User: My target is ChpC, a chemosensory pili system protein from Aquisalimonas: MPESDGAIRSLLLPLDDAYLLLPGTVVAEVVGYTTPQPPALDGAPEWLLGTVAWRGQQVPCVAFEALNGQTLGAPGTRARTVVLKALGSRSGMPYIALRTRGIPRLINVERDGIEPLDEPDALGPAVREAVLAHGEPALIPDMDYLETQTHRLLGD

The starting nanobody is: QVQLQESGGGLVQAGGSLRLSCTTSGFNFLFAKLSWFRQAPGEEREFVGEINFDGRPIRYADSVKGRFTISRDNAKNTFYLQMNSLKTEDTAVYYCARRYPNDDDDPGEEDYGPWGQGTQVTVSS

The two are predicted to dock like this:
């Protein structure tokens, strides 16, 4: 294995108020946004936008801002669907998608290129940490929370 | 819901000073880039200046450099435009907005929002 200098290929996903920071290894694909098919579940929460067709399967699509307790906005004209690999061993949900406001940025994150933001008392339930990445505020998601909340609604 | 409300406009003589305020709610102010725009009668809305989340100015329009200063007060979810050495050409409705996260060096109006009602600044000679 080559020795790493601590740089991690990562994506900044633009949301309404901040970027979401994810390692590249969690992202399966970035595609153009299409309106998800609404969920069949009566009374589904606002943050579950529905499902999107991707590579022959239906993938749940989530508005991360609303899952985190923020206002659900309309999609921007540059919205994307970001398909993530579900990391937990949950039957029937190998992928989960997020809607972004715009085109994700590819960055290489070095060990000393990320600083904690000391002031983020406003972390919601889906955010593990707020950081400064390449001069931009970014949120590190709680991926287990995202996957658990979404899986619970799919009825498996 | 997301709201931005401008205040502090008025009538002032050329050479005078005025301080505008933008009170905000419904979004994460601590992470936001915040901007001032203005629109003179019969003109398109034009950029005035922008301040980073950490309080450093990002840029000012050439027409206001050295005369206008943007600042922010995170405890009050409020940011300001201090306007000094005012000229009759500064007469306009002034608007505040937050900038959505993006890496575009030449953002358009769709990269900001929502827009407030604006506050009128009138500079008499």
């Amino acid at each position: 294995m080559p020795e790493s200098d601590g740089a991690i290929r990562s994506l900044l996903l633009p949301l309404d108020d901040a970027y979401l920071l994810l390692p590249g290894t969690v992202v399966a694909e970035v595609v153009g946004y299409t309106t998800p098919q609404p969920p069949a579940l009566d009374g589904a929460p606002e943050w579950l936008l529905g499902t999107v067709a991707w590579r022959g399967q239906q993938v749940p699509c989530v508005a991360f801002e609303a899952l985190n307790g923020q206002t659900l906005g309309a999609p921007g004209t540059r919205a994307r669907t970001v398909v993530l690999k579900a990391l937990g061993s949950r039957s029937g949900m190998p992928y989960i998608a997020l809607r972004t406001r715009g085109i994700p940025r590819l960055i290489n994150v070095e060990r000393d290129g990320i600083e904690p933001l000391d002031e983020p008392d406003a972390l919601g339930p889906a955010v593990r940490e707020a950081v400064l990445a390449h001069g931009e505020p970014a949120l590190i998601p709680d991926m287990d929370y995202l996957e658990t909340q979404t899986h619970r609604l799919l009825g498996d | 819901q997301v709201q931005l409300q401008e205040s502090g406009g008025g009538l002032v003589q050329a050479g005078g000073s005025l301080r505008l305020s933008c009170t905000t709610s419904g979004f994460n102010f601590l992470f936001a880039k915040l901007s001032w725009f203005r629109q003179a009668p019969g003109e398109e809305r034009e950029f005035v200046g922008e301040i980073n989340f950490d309080g450093r100015p990002i840029r000012y329009a050439d027409s206001v450099k050295g005369r206008f200063t943007i600042s922010r007060d995170n405890a009050k979810n409020t940011f300001y435009l201090q306007m000094n050495s005012l000229k009759t050409e500064d007469t306009a409705v002034y608007y505040c907005a937050r900038r959505y996260p993006n890496d575009d060096d030449d953002p358009g109006e769709e990269d900001y929002g929502p827009w407030g009602q604006g506050t009128q600044v009138t500079v008499s000679s």

How does it sit on the target?

Expert: Binder F31 and F53 cover a hydrophobic patch formed by target L132, P137 and L139. In CDR3, P101 nestles against target D16 through Y19, while Y100 touches target D16 and R101. Binder R98 forms a salt bridge with target D17, and acidic CDR3 residues pair with target R78 and R105.

Numbering is sequential along each chain, without an antibody scheme. All structures and effects on binding here are computed rather than measured.

User: Are F53→W and N102→E likely to make the binder stickier?

Expert: No, it is predicted to be less sticky. In CDR2, W53 touches target L132 and P137 just as phenylalanine does. In CDR3, E102 trades a backbone hydrogen bond to target Y19 for a salt bridge with target R78. Either mutation could be responsible, and neither is kept.

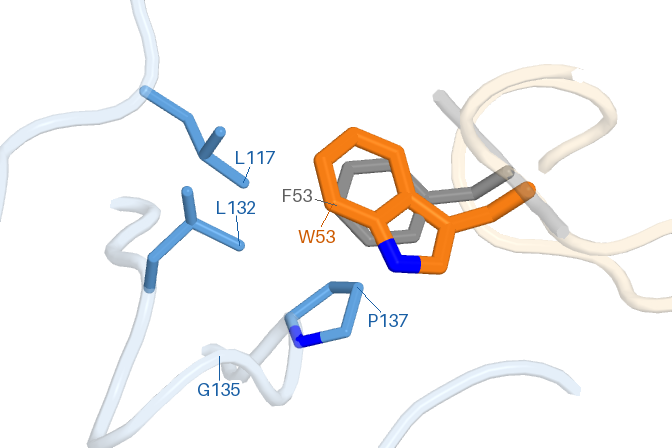
F53→W near target L132 and P137, with the old side chain gray, the new one orange and target residues blue. Only one of the repeated predictions is pictured each time, with dashes for its possible hydrogen bonds; only those that persist from model to model count as bonds in the text.

User: Would a mutant with N28→H and F53→L bind better or worse than the start?

Expert: Worse, by prediction. H28 in CDR1 adds hydrogen bonds with target D17 and Q70, but the smaller L53 loses target L132, and binder D103 loses its salt bridge to target R105. Those losses may outweigh the new bonds.

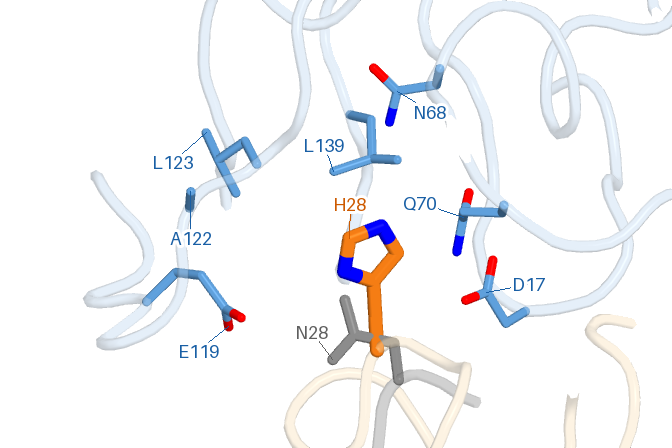
N28→H beside target D17, Q70 and E119.

User: Do N28→T and D111→Y weaken binding?

Expert: No, they are predicted to strengthen it, and this mutant becomes the running best. Where asparagine only rests against target D17, T28 hydrogen-bonds with D17 and Q70. In CDR3, Y111 replaces a salt bridge to target R78 with a hydrogen bond and packing, as suits an aromatic ring beside arginine. The mutations' separate shares are unknown.

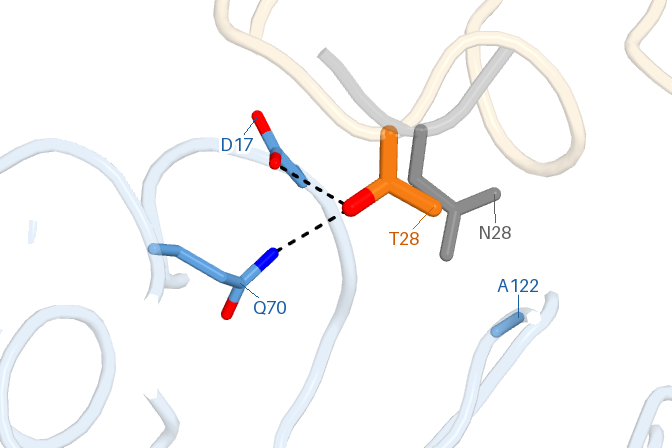
N28→T with target D17, Q70 and A122.

User: Would P101→I count as affinity maturation?

Expert: No, predicted affinity erodes sharply. Isoleucine still lies against target D17, A18 and Y19 and adds a backbone hydrogen bond with D16, but binder T28 loses its hold on target D17. Proline's rigid ring may set a loop shape that other contacts depend on.

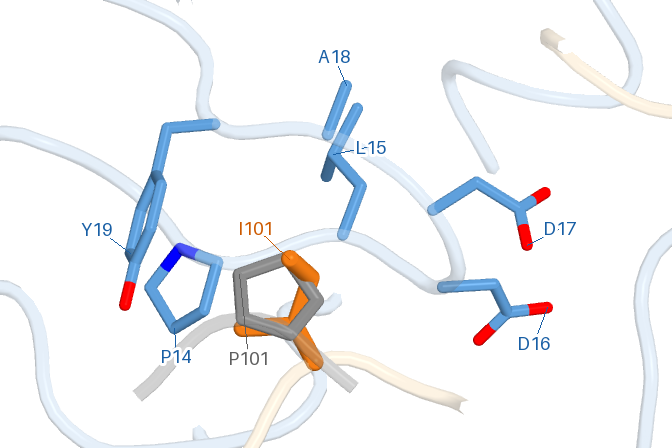
P101→I along target P14 through Y19.

User: How would binding shift with P101→F?

Expert: It is expected to weaken greatly. Proline fits against target L15, D17, A18 and Y19, whereas this mutant cannot be placed reliably. A bulky ring may not fit, though there are no dependable contacts to confirm that.

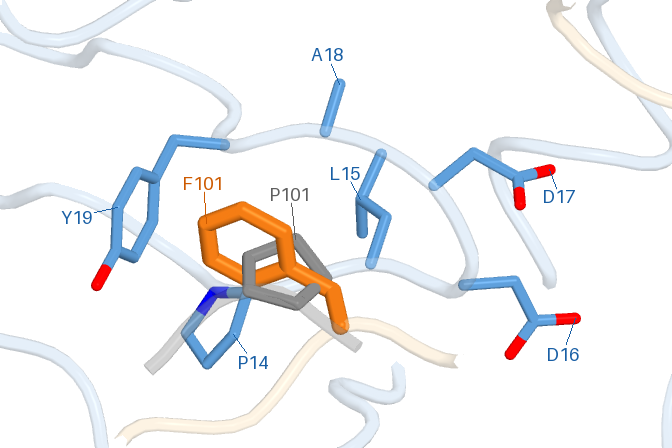
P101→F with target P14 through Y19.

User: Is F31→L likely to make the binder stickier?

Expert: No, the prediction is a looser hold. This CDR1 residue keeps target L139 and gains A18, but gives up A122 and P137. The salt bridge from binder K33 to target E136 also goes. Leucine may be too short to span the patch.

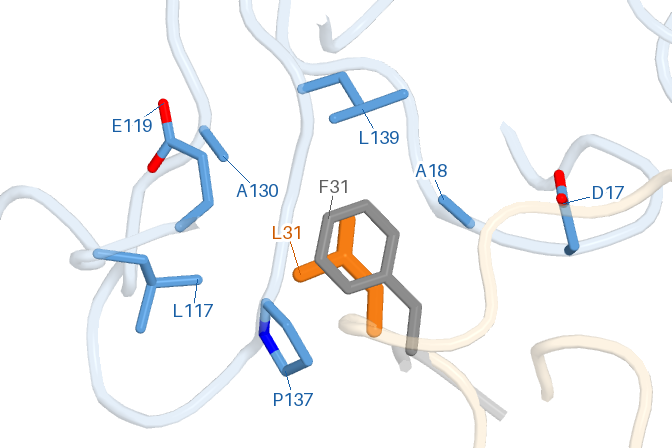
F31→L among target A18, P137 and L139.

User: Would F27→Y with Y100→E bind better or worse than the running best?

Expert: Far worse, as modelled, with no trustworthy placement on the target. F27 in CDR1 only grazes target D17, while Y100 lies against target D16 and R101. Replacing that ring with a negative charge near D16 could be costly, but the mutations are not tested separately.

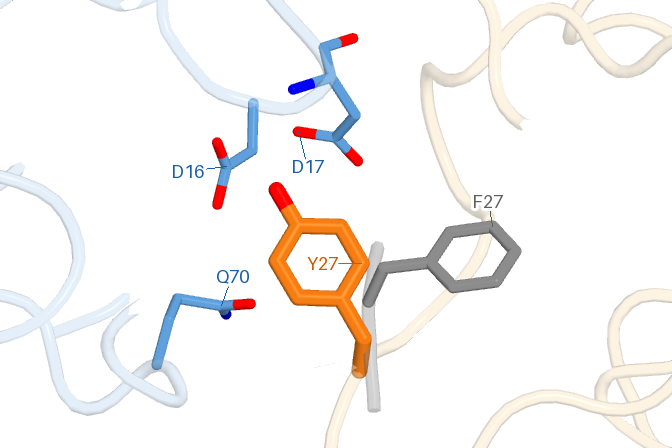
F27→Y near target D16, D17 and Q70.

User: Do F31→I and P101→F weaken binding?

Expert: Yes, predicted binding falls steeply. Both residues normally sit snugly against the target, and the mutant has no reliable arrangement to inspect. P101→F alone already causes a large drop, so this says little about I31.

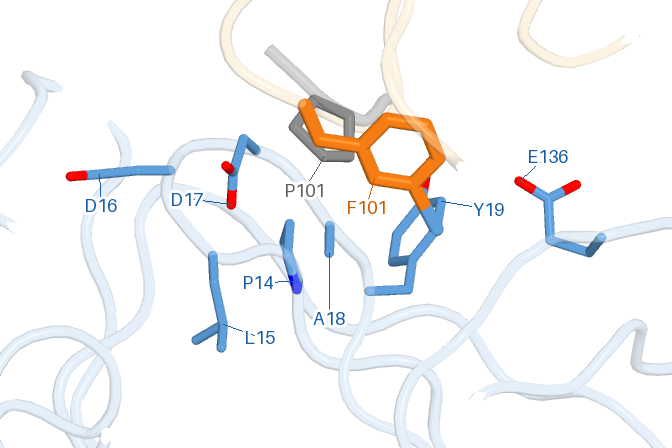
P101→F beside target P14 through Y19 and E136.

User: Would L30→G be an affinity-maturing change?

Expert: Yes, computed affinity improves, and G30 joins the running best. Leucine only brushes target E119 and A122, and glycine scarcely reaches E119. The gains come nearby in CDR1: T28 now meets target E119 and A122, and F31 reaches target A18. Removing the side chain may let the loop settle closer.

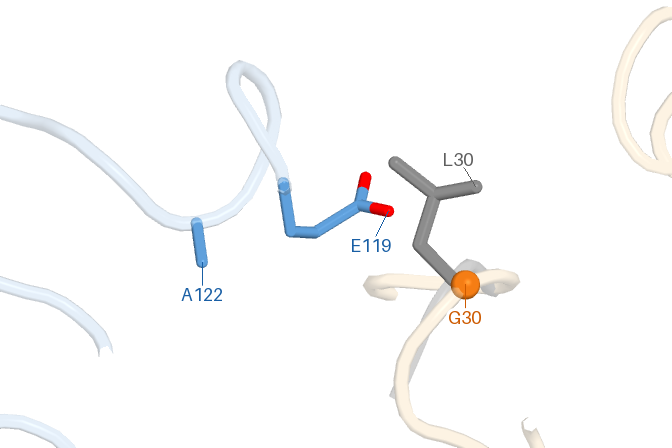
L30→G next to target E119 and A122.

User: How would binding shift with T28→I and F31→M?

Expert: It is predicted to strengthen, and both are carried forward. I28 loses threonine's side-chain hydrogen bonds but keeps the backbone bond with target D17 and contact with D17, E119, D121 and A122. M31 covers much the same surface as phenylalanine, exchanging target A122 for A138, while binder K33 loses its salt bridge. Flexible methionine may fit the patch better, but the contacts do not clearly explain the gain.

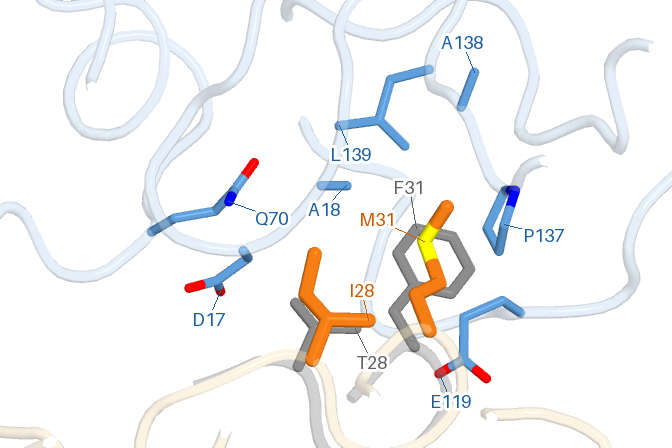
F31→M and T28→I with target D17, A18, E119 and P137 through L139.

User: Are G30→K and Y100→V likely to make it stickier?

Expert: No, it is expected to be much less sticky. K30 gains a salt bridge with target E119, but V100 loses target D16, and binder I28 loses its backbone bond with target D17. Restored bulk at 30, the missing ring at 100, or both may be to blame.

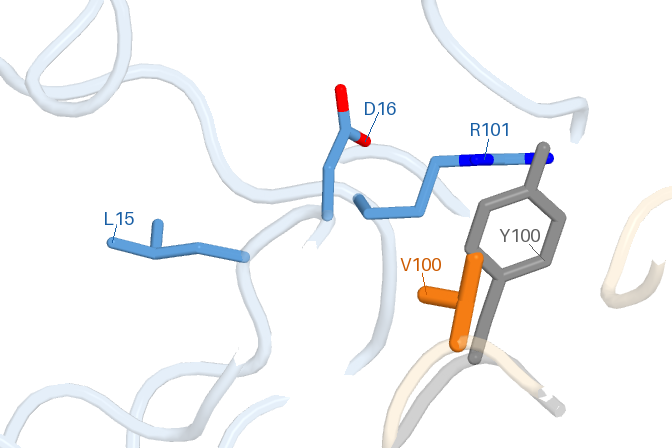
Y100→V near target L15, D16 and R101.

User: Would F53→W with R98→F bind better or worse than the running best?

Expert: Much worse, by prediction. W53 adds contact with target L117, but F98 forfeits the salt bridge to target D17 and finds no stable partner. Binder I28 also lets go of D17, suggesting that the arginine helps organize the interface around this aspartate.

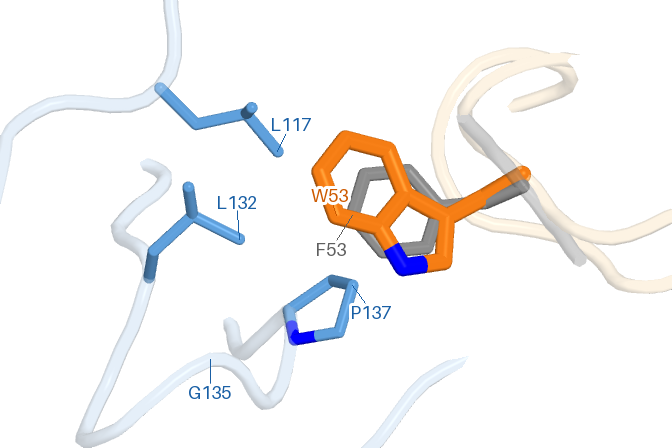
F53→W among target L117, L132 and P137.

User: Do G30→M and F53→W weaken binding?

Expert: Yes, modelled binding is weaker. M30 leans on target E119 and W53 again reaches target L117, but binder I28 loses target E119, D121 and A122. This fits the idea that a side chain at 30 holds its neighbor away, although tryptophan may contribute.

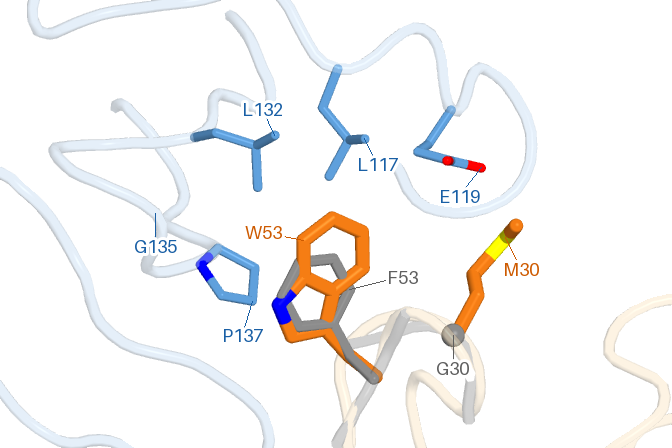
F53→W and G30→M with target L117, E119, L132 and P137.

User: Would I28→F with F53→M mature affinity?

Expert: No, predicted affinity declines. Both positions keep their partners, with F28 adding target Q70 and M53 adding target L117. However, binder V2 and G26 lose target T71. The larger residue at 28 may displace that edge of the interface.

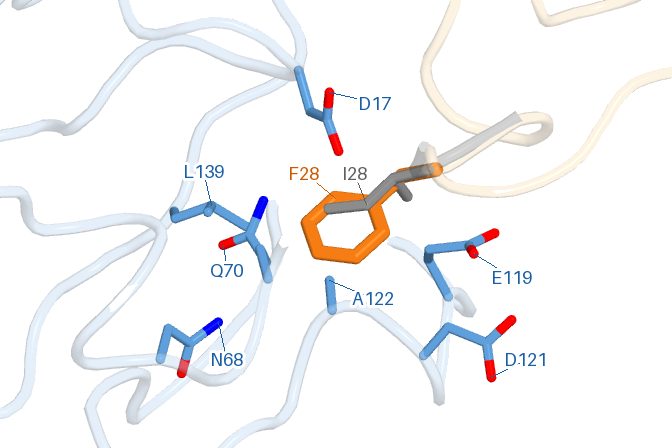
I28→F among target D17, Q70, E119, D121 and A122.

User: How would binding shift with Y100→D and P101→L?

Expert: It is expected to weaken severely. D100 forms a salt bridge with target R101 but loses tyrosine's packing against that residue and D16. L101 loses target D17, and binder M31 slips off target A18 and A138. A new charge pair apparently cannot replace the fit of tyrosine and proline.

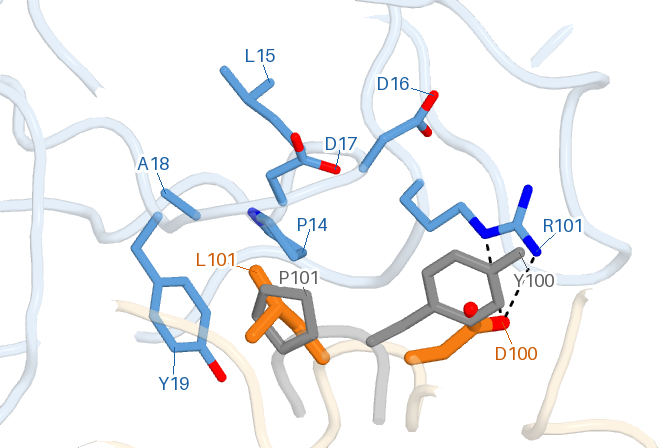
P101→L and Y100→D beside target P14 through Y19 and R101.

User: Is Y111→V likely to make the binder stickier?

Expert: No, predicted binding is about the same, so Y111 stays. Valine still touches target R78 without the hydrogen bond, while binder D104 gains a salt bridge to R78 and binder E110 rests against it. These neighbors may compensate.

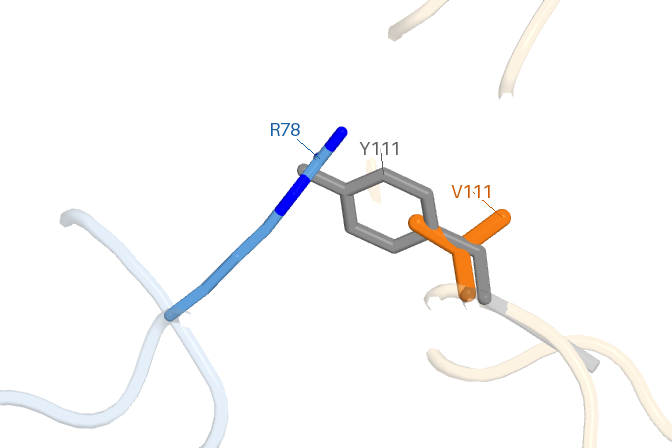
Y111→V next to target R78.

User: Would I28→V with P101→G bind better or worse than the running best?

Expert: Far worse, as computed. V28 retains isoleucine's contacts. G101 makes backbone hydrogen bonds with target L15 and D16, but loses proline's packing against target P14, D17, A18 and Y19. That loss and glycine's flexibility seem the likelier cause.

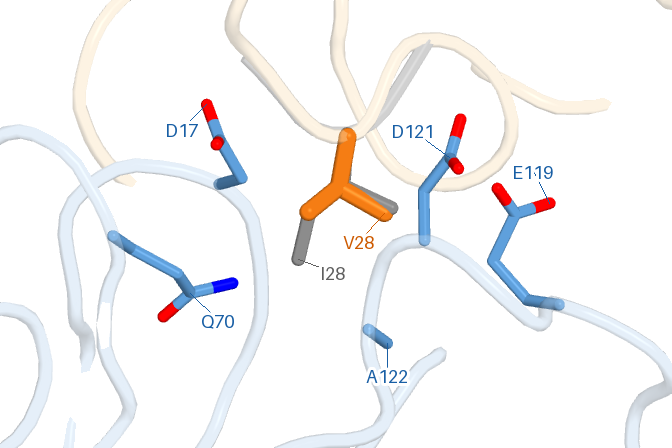
I28→V with target D17, E119, D121 and A122.

User: Which design is best overall?

Expert: The one carrying N28→I, L30→G, F31→M and D111→Y. It is predicted to bind far better than the start, with a confidently modelled interface: QVQLQESGGGLVQAGGSLRLSCTTSGFIFGMAKLSWFRQAPGEEREFVGEINFDGRPIRYADSVKGRFTISRDNAKNTFYLQMNSLKTEDTAVYYCARRYPNDDDDPGEEYYGPWGQGTQVTVSS

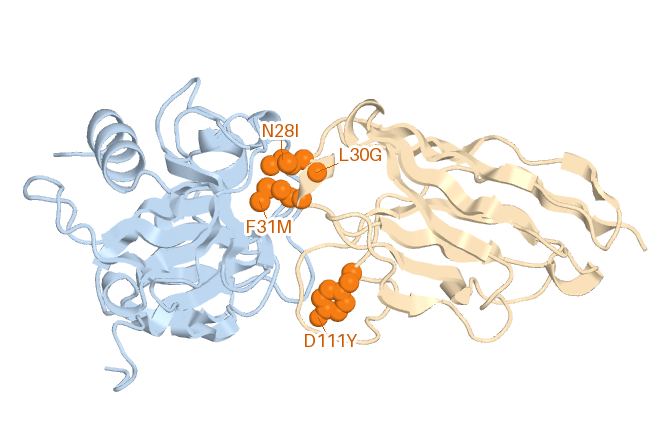
The final complex, with the target pale blue, the binder pale orange and side chains that differ from the start as orange spheres.

User: What does this target want from a binder?

Expert: The predictions favor a close fit around the target's D16 and D17 loop, supplied by a positive R98, an aromatic Y100 and a rigid P101, with N102 hydrogen-bonding to target Y19. Every mutant replacing the proline fares far worse; the evidence for the other three comes only from paired mutations.

In CDR1, they favor a branched isoleucine at 28, glycine at 30 and a long hydrophobic methionine at 31 reaching target P137 and L139. Binder F53 suits target L132 and P137, though its replacements are also tested only in pairs. Position 111 accepts tyrosine or valine against target R78.

They argue against bulk at 30, leucine at 31, and gaining a salt bridge or hydrogen bond at the expense of the fit around target D17.